# Substitutions in a minibinder against a Leptospira hemerythrin-domain protein

The target is the hemerythrin HHE cation-binding domain protein from Leptospira.

Target sequence: MQSEIYKRQNAGLKRLALELTRILRTESVEKRVSEVIDILASINAKFSEHIMTESNLILFEILPEIELRSTEFGFCERSSRNELKNQIRKYVTNWSLPSKILEKPESFVEDSNELVESLLLRLQKETDLLFPILGDPMLVSSEKI

Starting minibinder: MKLEPTPEEAELIAQLSPEQQAIVAEIEEEVQKLGGKDLKGYLEAAFAKHDISDDFADTVHTILVGLIIRMRQ

Modelled complex:
């Protein structure tokens, strides 16, 4: 249940990041600034929810029942998820006004590309490192009595 | 308490209220005593007992994840 929610959140965030990238590269931001603002707000809210879901999975499902390899331990231990959460919040706050985006569109695109790169990299690491653990029925159902 | 928090974890703990710090200390001590056995059941009960939610839960998650990882090294 929680692991499937986590995987869906990962996919949803990837879709939002890629939609933002598409608008930035192929369309005039000025024509779609309201939609862009909505995408930014959605990324911010959904990433915050995602990090809480991840922390719950790590603390309540993964760590109590699963022996992790050193690379998985490194990913679970690092607080980079909170750093990215704060980075996203600051980015969305900084660009929350349509007039600022319209006034400084090149700076907005630059900041947006940096954020999307960080976000997509993090989401891919989740896929590579955590999904195999969460998708193993033996690991999920291997509670000991 | 056998394992010390990292400097970053100690800073997070210091920002908590005294009551919250006492809750964290209680949970850290019990997690270490359990040594990884029955941890999920205890933690679920502890989060419910102390009504650990919102920003406090974020801090507790960060501290406990770090502690448990260090216990297993």

All structures and binding outcomes here are computed, and none has been tested by experiment.

## Design 1: K40Y and R72N

K40Y in the binder's helix 3, together with R72N in helix 4, is predicted to bind worse than the starting sequence, our first baseline. Both substitutions remove a positive charge. Neither sequence has a reliable placement on the target, so contacts cannot explain the loss, and the baseline stays.

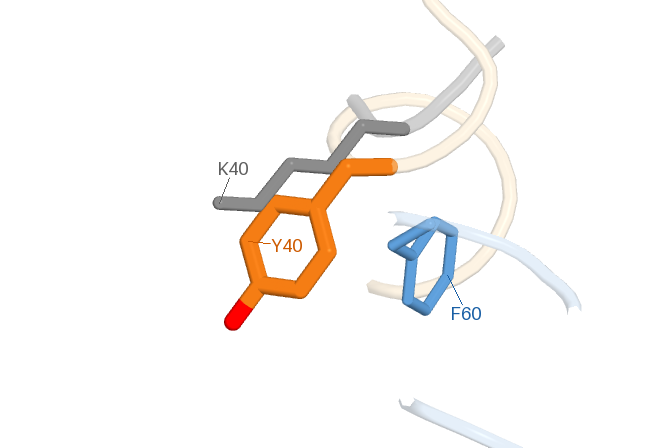
K40Y near target F60, with the old binder laid onto the new pose; in close-ups the old side chain is gray, the new one orange and target residues blue. In every panel, a dashed line is a polar contact in that particular model; some don't hold up in repeat predictions, and the text doesn't count them.

## Design 2: Q73H

With Q73H, at the binder's C-terminus, predicted binding is essentially unchanged. The glutamine has no dependable position to compare, and the histidine makes no lasting contact with the target. The substitution is not kept.

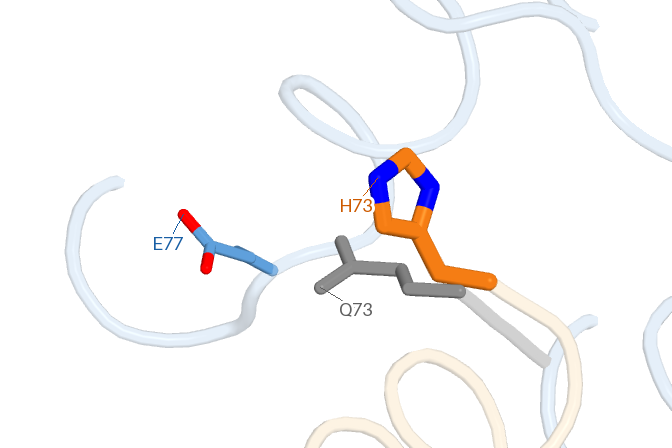
Q73H with target E77.

## Design 3: D54L

D54L, in a binder loop, is predicted to be neutral. A hydrophobic side chain replaces a charged one, but the binding mode remains uncertain and the baseline stands.

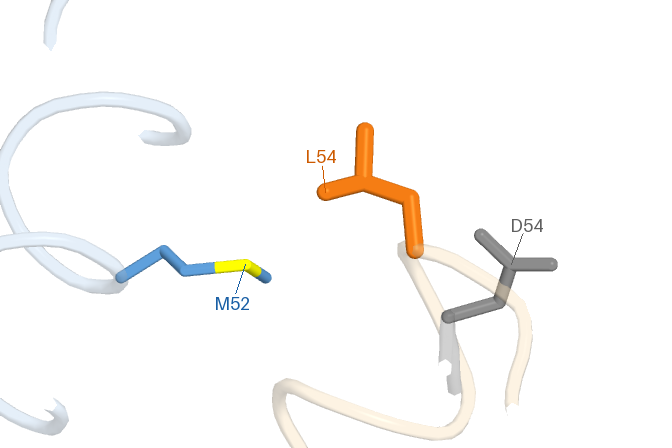
D54L with target M52.

## Design 4: K40R and L43F

The helix 3 pair K40R and L43F comes out about level in the prediction. One substitution retains a positive charge and the other enlarges a hydrophobic side chain. The binder still has no well-defined position, and neither is adopted.

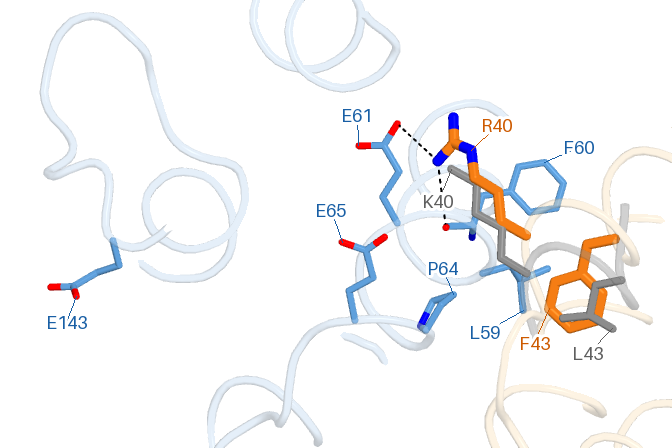
K40R and L43F with target L59, F60, E61 and P64.

## Design 5: G36Q and F47E

Combining G36Q in a loop with F47E in helix 3 leaves predicted binding about the same. The new Q36 hydrogen-bonds to the backbone of target L59 and rests against target P64, while E47 finds no consistent partner. A new hydrogen bond does not guarantee a better design, and the starting sequence remains the baseline.

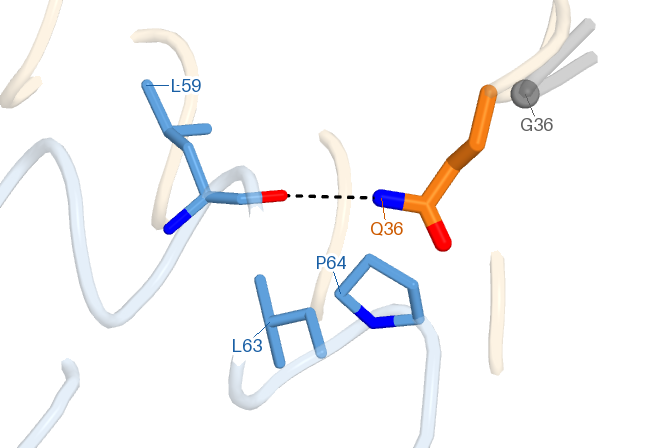
G36Q with target L59, L63 and P64, the old binder laid onto the new pose.

## Design 6: H61F

H61F, in helix 4, is predicted to be neutral and is not kept. Phenylalanine preserves a flat ring but gives up histidine's hydrogen bonding. With neither version docked reliably, this says little about what the position needs.

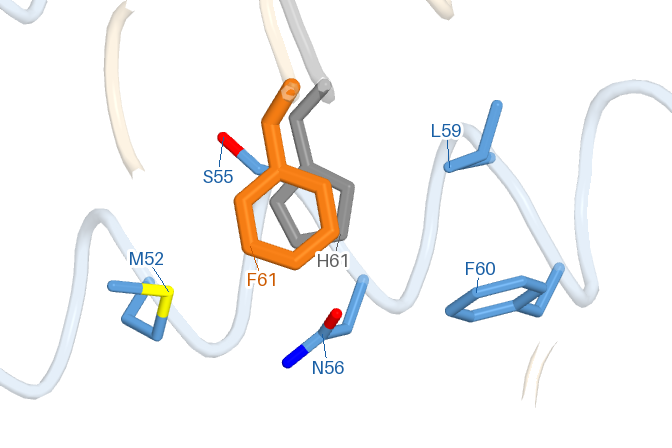
H61F with target M52, S55, N56, L59 and F60.

## Design 7: D58N and L64V

Predicted binding hardly moves with D58N and L64V, both in helix 4. They remove a charge and shorten a hydrophobic side chain, respectively. The binder's placement is still unresolved, and the baseline holds.

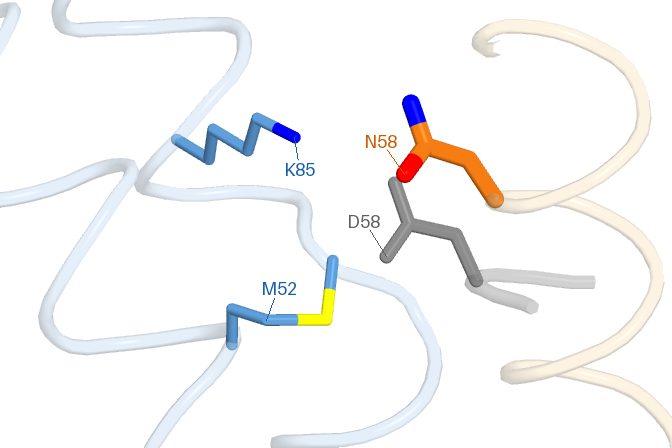
D58N with target M52 and K85.

## Design 8: T62S and R72L

T62S with R72L, both in helix 4, comes out behind in the prediction and is discarded. There are no trustworthy contacts to interpret. Designs 1 and 8 both lose R72, which hints that it matters, but each carries a second substitution.

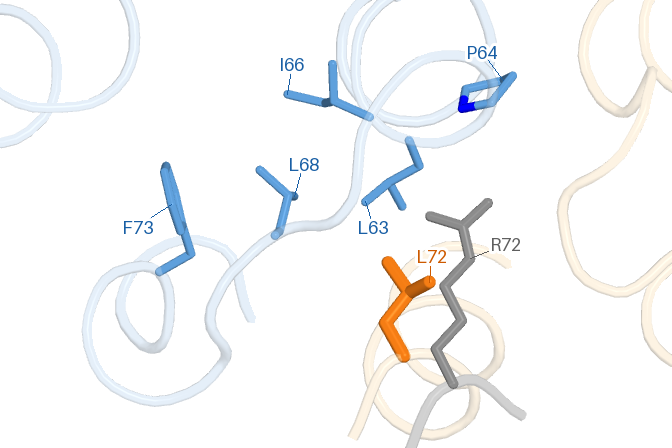
R72L with target L63, P64, I66, L68 and F73.

## Design 9: V65F

V65F, in helix 4, is predicted to bind better and becomes the baseline. The binder now has a well-defined position, with F65 against target I58, L63, F73, C76 and E77. This patch is mostly hydrophobic, and the larger side chain probably anchors the helix by covering surface that valine cannot reach.

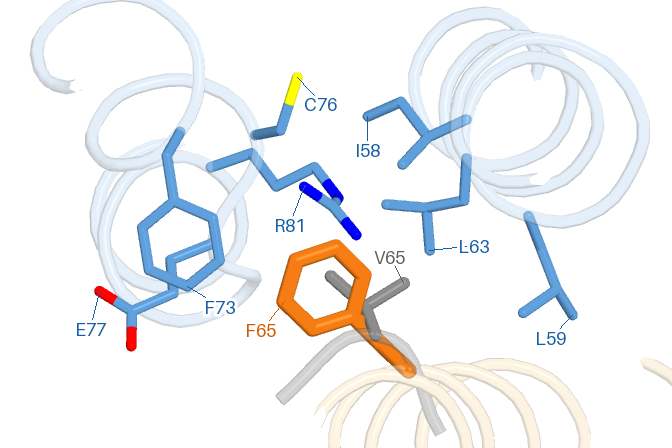
V65F with target I58, L59, L63, F73, C76, E77 and R81.

## Design 10: H61E

The predicted effect of H61E is negative. In the baseline, binder H61 lies against target S55 and L59 and hydrogen-bonds to target N56. With glutamate, the placement becomes uncertain again. A charged carboxylate is probably a poor substitute for a ring beside a leucine, so H61 stays.

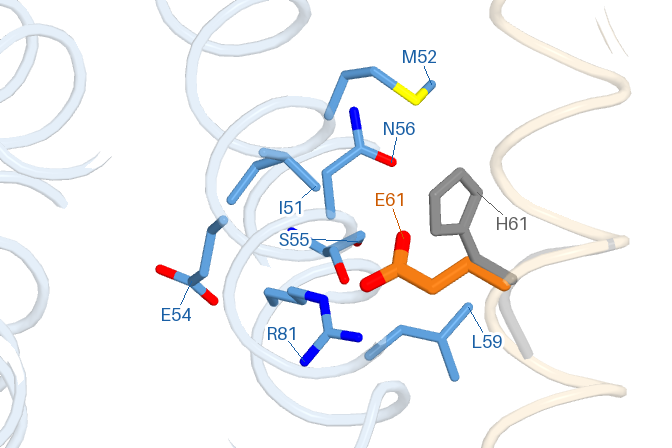
H61E, laid onto the earlier design's pose, with target M52, S55, N56 and L59.

## Design 11: L64A and I68T

L64A and I68T, in helix 4, are together predicted to be strongly deleterious. In the baseline, binder L64 touches target L59 and binder I68 touches target L63. The smaller replacements, one of them polar, leave no reliable binding mode. Lost hydrophobic packing is the likely cause, though we cannot divide the blame. Both are rejected.

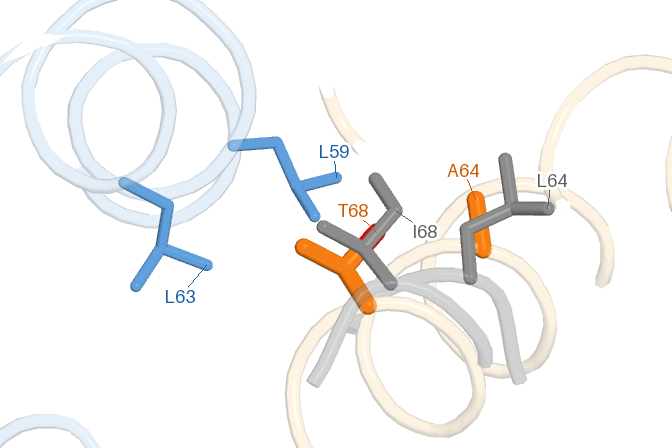
L64A and I68T with target L59 and L63.

## Design 12: D58P

With D58P, predicted binding is about unchanged. Binder D58 forms a salt bridge with target K85 and a backbone hydrogen bond to target R78, whereas proline instead lies against target M52. Either the new packing offsets the lost polar contacts or those contacts contribute little. The baseline keeps D58.

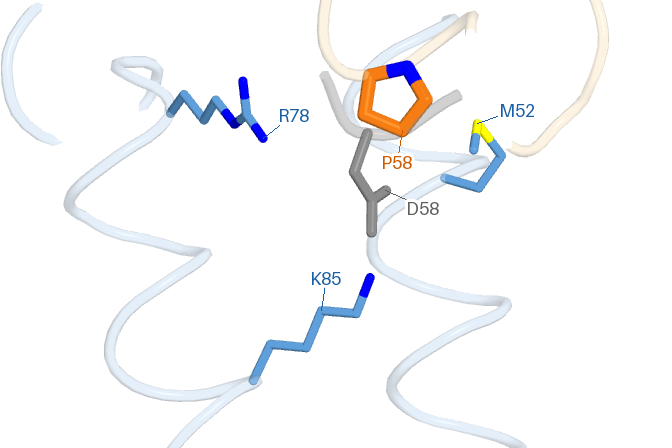
D58P with target M52, R78 and K85.

## Design 13: T62D and F65I

T62D with F65I, both in helix 4, comes out far ahead in the prediction. Binder T62 touches and hydrogen-bonds to target R78. Its replacement, D62, forms a salt bridge with target R81 and a hydrogen bond to target N82, placing a negative charge in a basic region.

At position 65, isoleucine retains target I58 and L63 and adds S55 and L59, but gives up F73, C76 and E77. Binder I69 now reaches target C76, and binder R72 reaches target F73, so the smaller side chain may let the helix settle differently. Neither substitution is tested alone, so the credit belongs to the pair, and both enter the baseline.

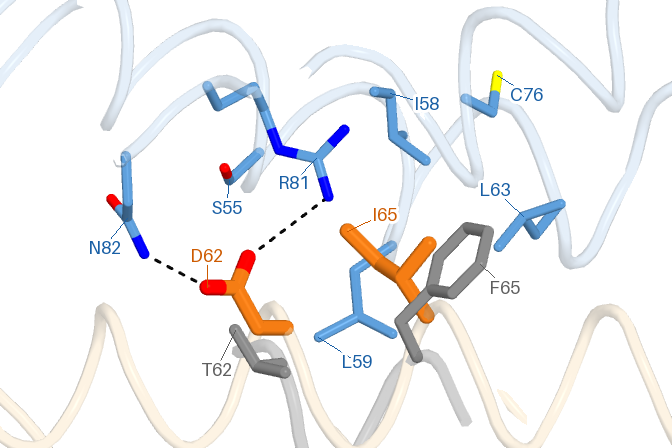
T62D and F65I with target S55, I58, L59, L63, C76, R81 and N82.

## Design 14: K40E and R72K

Predicted binding is sharply reduced by K40E with R72K. Binder K40 lies against target F60 and P64 and forms a salt bridge with target E61. Glutamate retains only the F60 contact and may be repelled by E61. Binder R72 hydrogen-bonds to the backbone of target L63 and I66 and touches target F73, while lysine engages only L63.

Helix 3 also loosens: binder L43 and F47 lose target L59, and binder E44 loses target F60. Either substitution could contribute to the decline, and neither is kept.

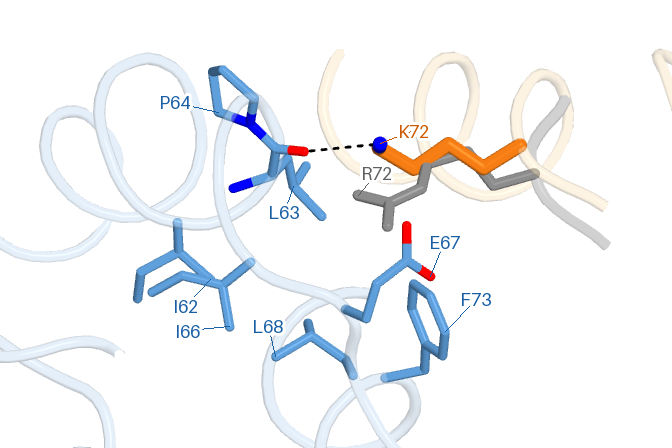
R72K with target L63, P64, I66 and F73.

## Design 15: L39M and L43N

L39M with L43N, in helix 3, is predicted to bind much worse. In the baseline, binder L39 meets target P64, and binder L43 covers target L59 and F60. The variant has no dependable placement. A polar asparagine on this hydrophobic surface is the more obvious suspect, but the methionine's effect is not isolated. Both leucines stay.

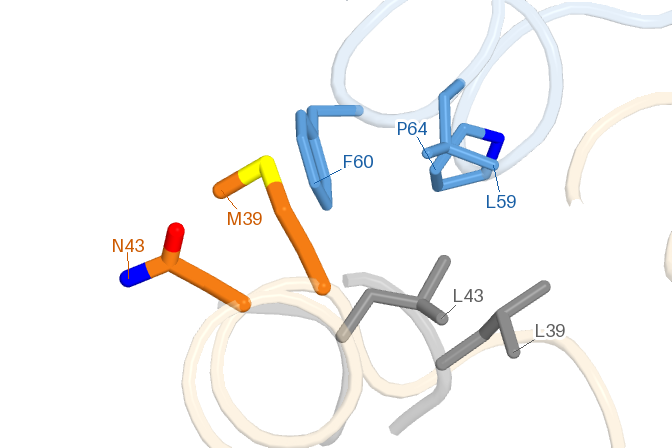
L39M and L43N with target L59, F60 and P64.

## Design 16: E44W

E44W, in helix 3, has a strongly negative predicted effect and is dropped. Glutamate and tryptophan both touch target F60, so the local contact does not explain the result. On helix 4, however, binder I69 loses target L63, F73 and C76. The bulky ring may shift the whole binder, a reminder to look beyond the substituted residue.

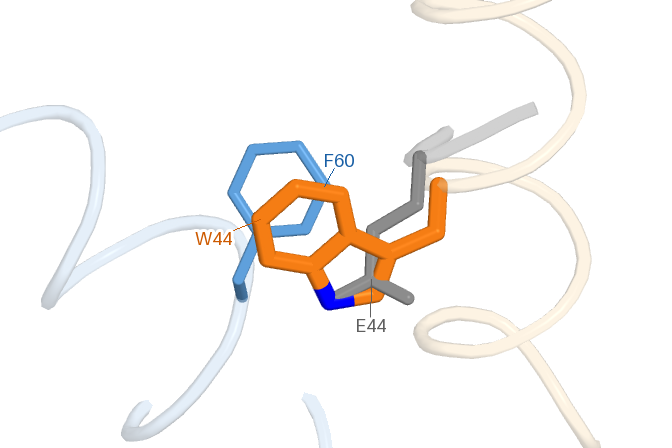
E44W with target F60.

## Design 17: L12D

L12D, in helix 1, is predicted to be beneficial and is carried forward. The leucine has no persistent target contact, whereas aspartate forms a salt bridge with target R78. This added charge pairing probably accounts for the gain. Elsewhere, binder H61 moves its hydrogen bond from target N56 to S55 while still touching N56, and binder I69 loses target L63.

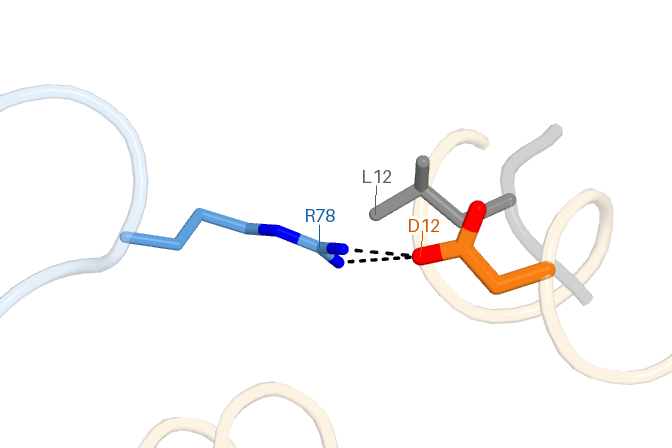
L12D with target R78.

## Design 18: H61L

H61L falls far behind in the prediction and is not kept. Binder H61 hydrogen-bonds to target S55 and lies against S55, N56 and L59, but leucine retains only packing with S55. Although binder I69 regains target L63, binder L39 loses target P64. The salt bridges from binder E8 to target R78 and from binder K40 to target E61 also disappear.

Histidine's combination of a ring and hydrogen bonding may help position the whole binder. Glutamate and leucine both fare worse in its place, while phenylalanine's neutral result comes from a binder with no defined interface to lose.

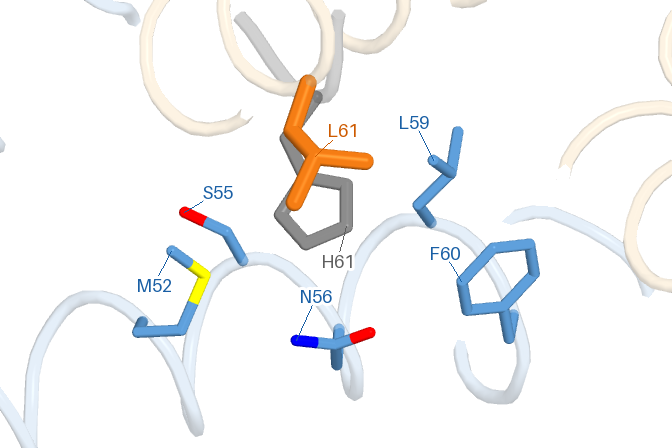
H61L with target M52, S55, N56, L59 and F60.

## The final design

Design 17 is the best overall. It differs from the start by L12D, T62D and V65I, is predicted to bind far better, and has a confidently modelled interface.

Final sequence: MKLEPTPEEAEDIAQLSPEQQAIVAEIEEEVQKLGGKDLKGYLEAAFAKHDISDDFADTVHDILIGLIIRMRQ

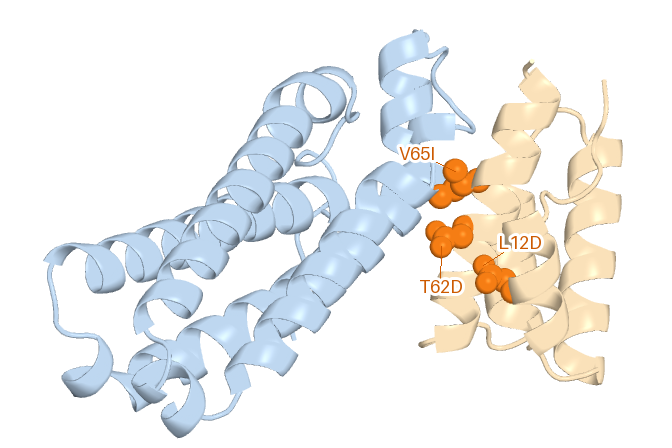
The final complex, with the target pale blue, the binder pale orange and side chains that differ from the start shown as orange spheres.

## What this target wants from a binder

The predictions favor hydrophobic coverage of target I58, L59, F60, L63, P64, F73 and C76. Binder L39, L43 and F47 supply it from helix 3, and L64, I65, I68 and I69 from helix 4. At position 65, phenylalanine outperforms valine, and isoleucine does better still when paired with D62.

Around this core, the predictions favor complementary polar groups. Acidic binder residues E8, D12 and D62 engage target R78, with D62 also reaching R81 and N82. Binder K40 pairs with target E61, binder R72 hydrogen-bonds to the backbone of target L63, and binder H61 fits against target S55, N56 and L59. Position 58 appears more tolerant, since proline there is about neutral in an earlier baseline.

The predictions disfavor glutamate or leucine at binder position 61 and tryptophan at 44. On the evidence of paired substitutions, they also argue against small or polar residues at 43, 64 and 68, charge reversal at 40, and replacing R72.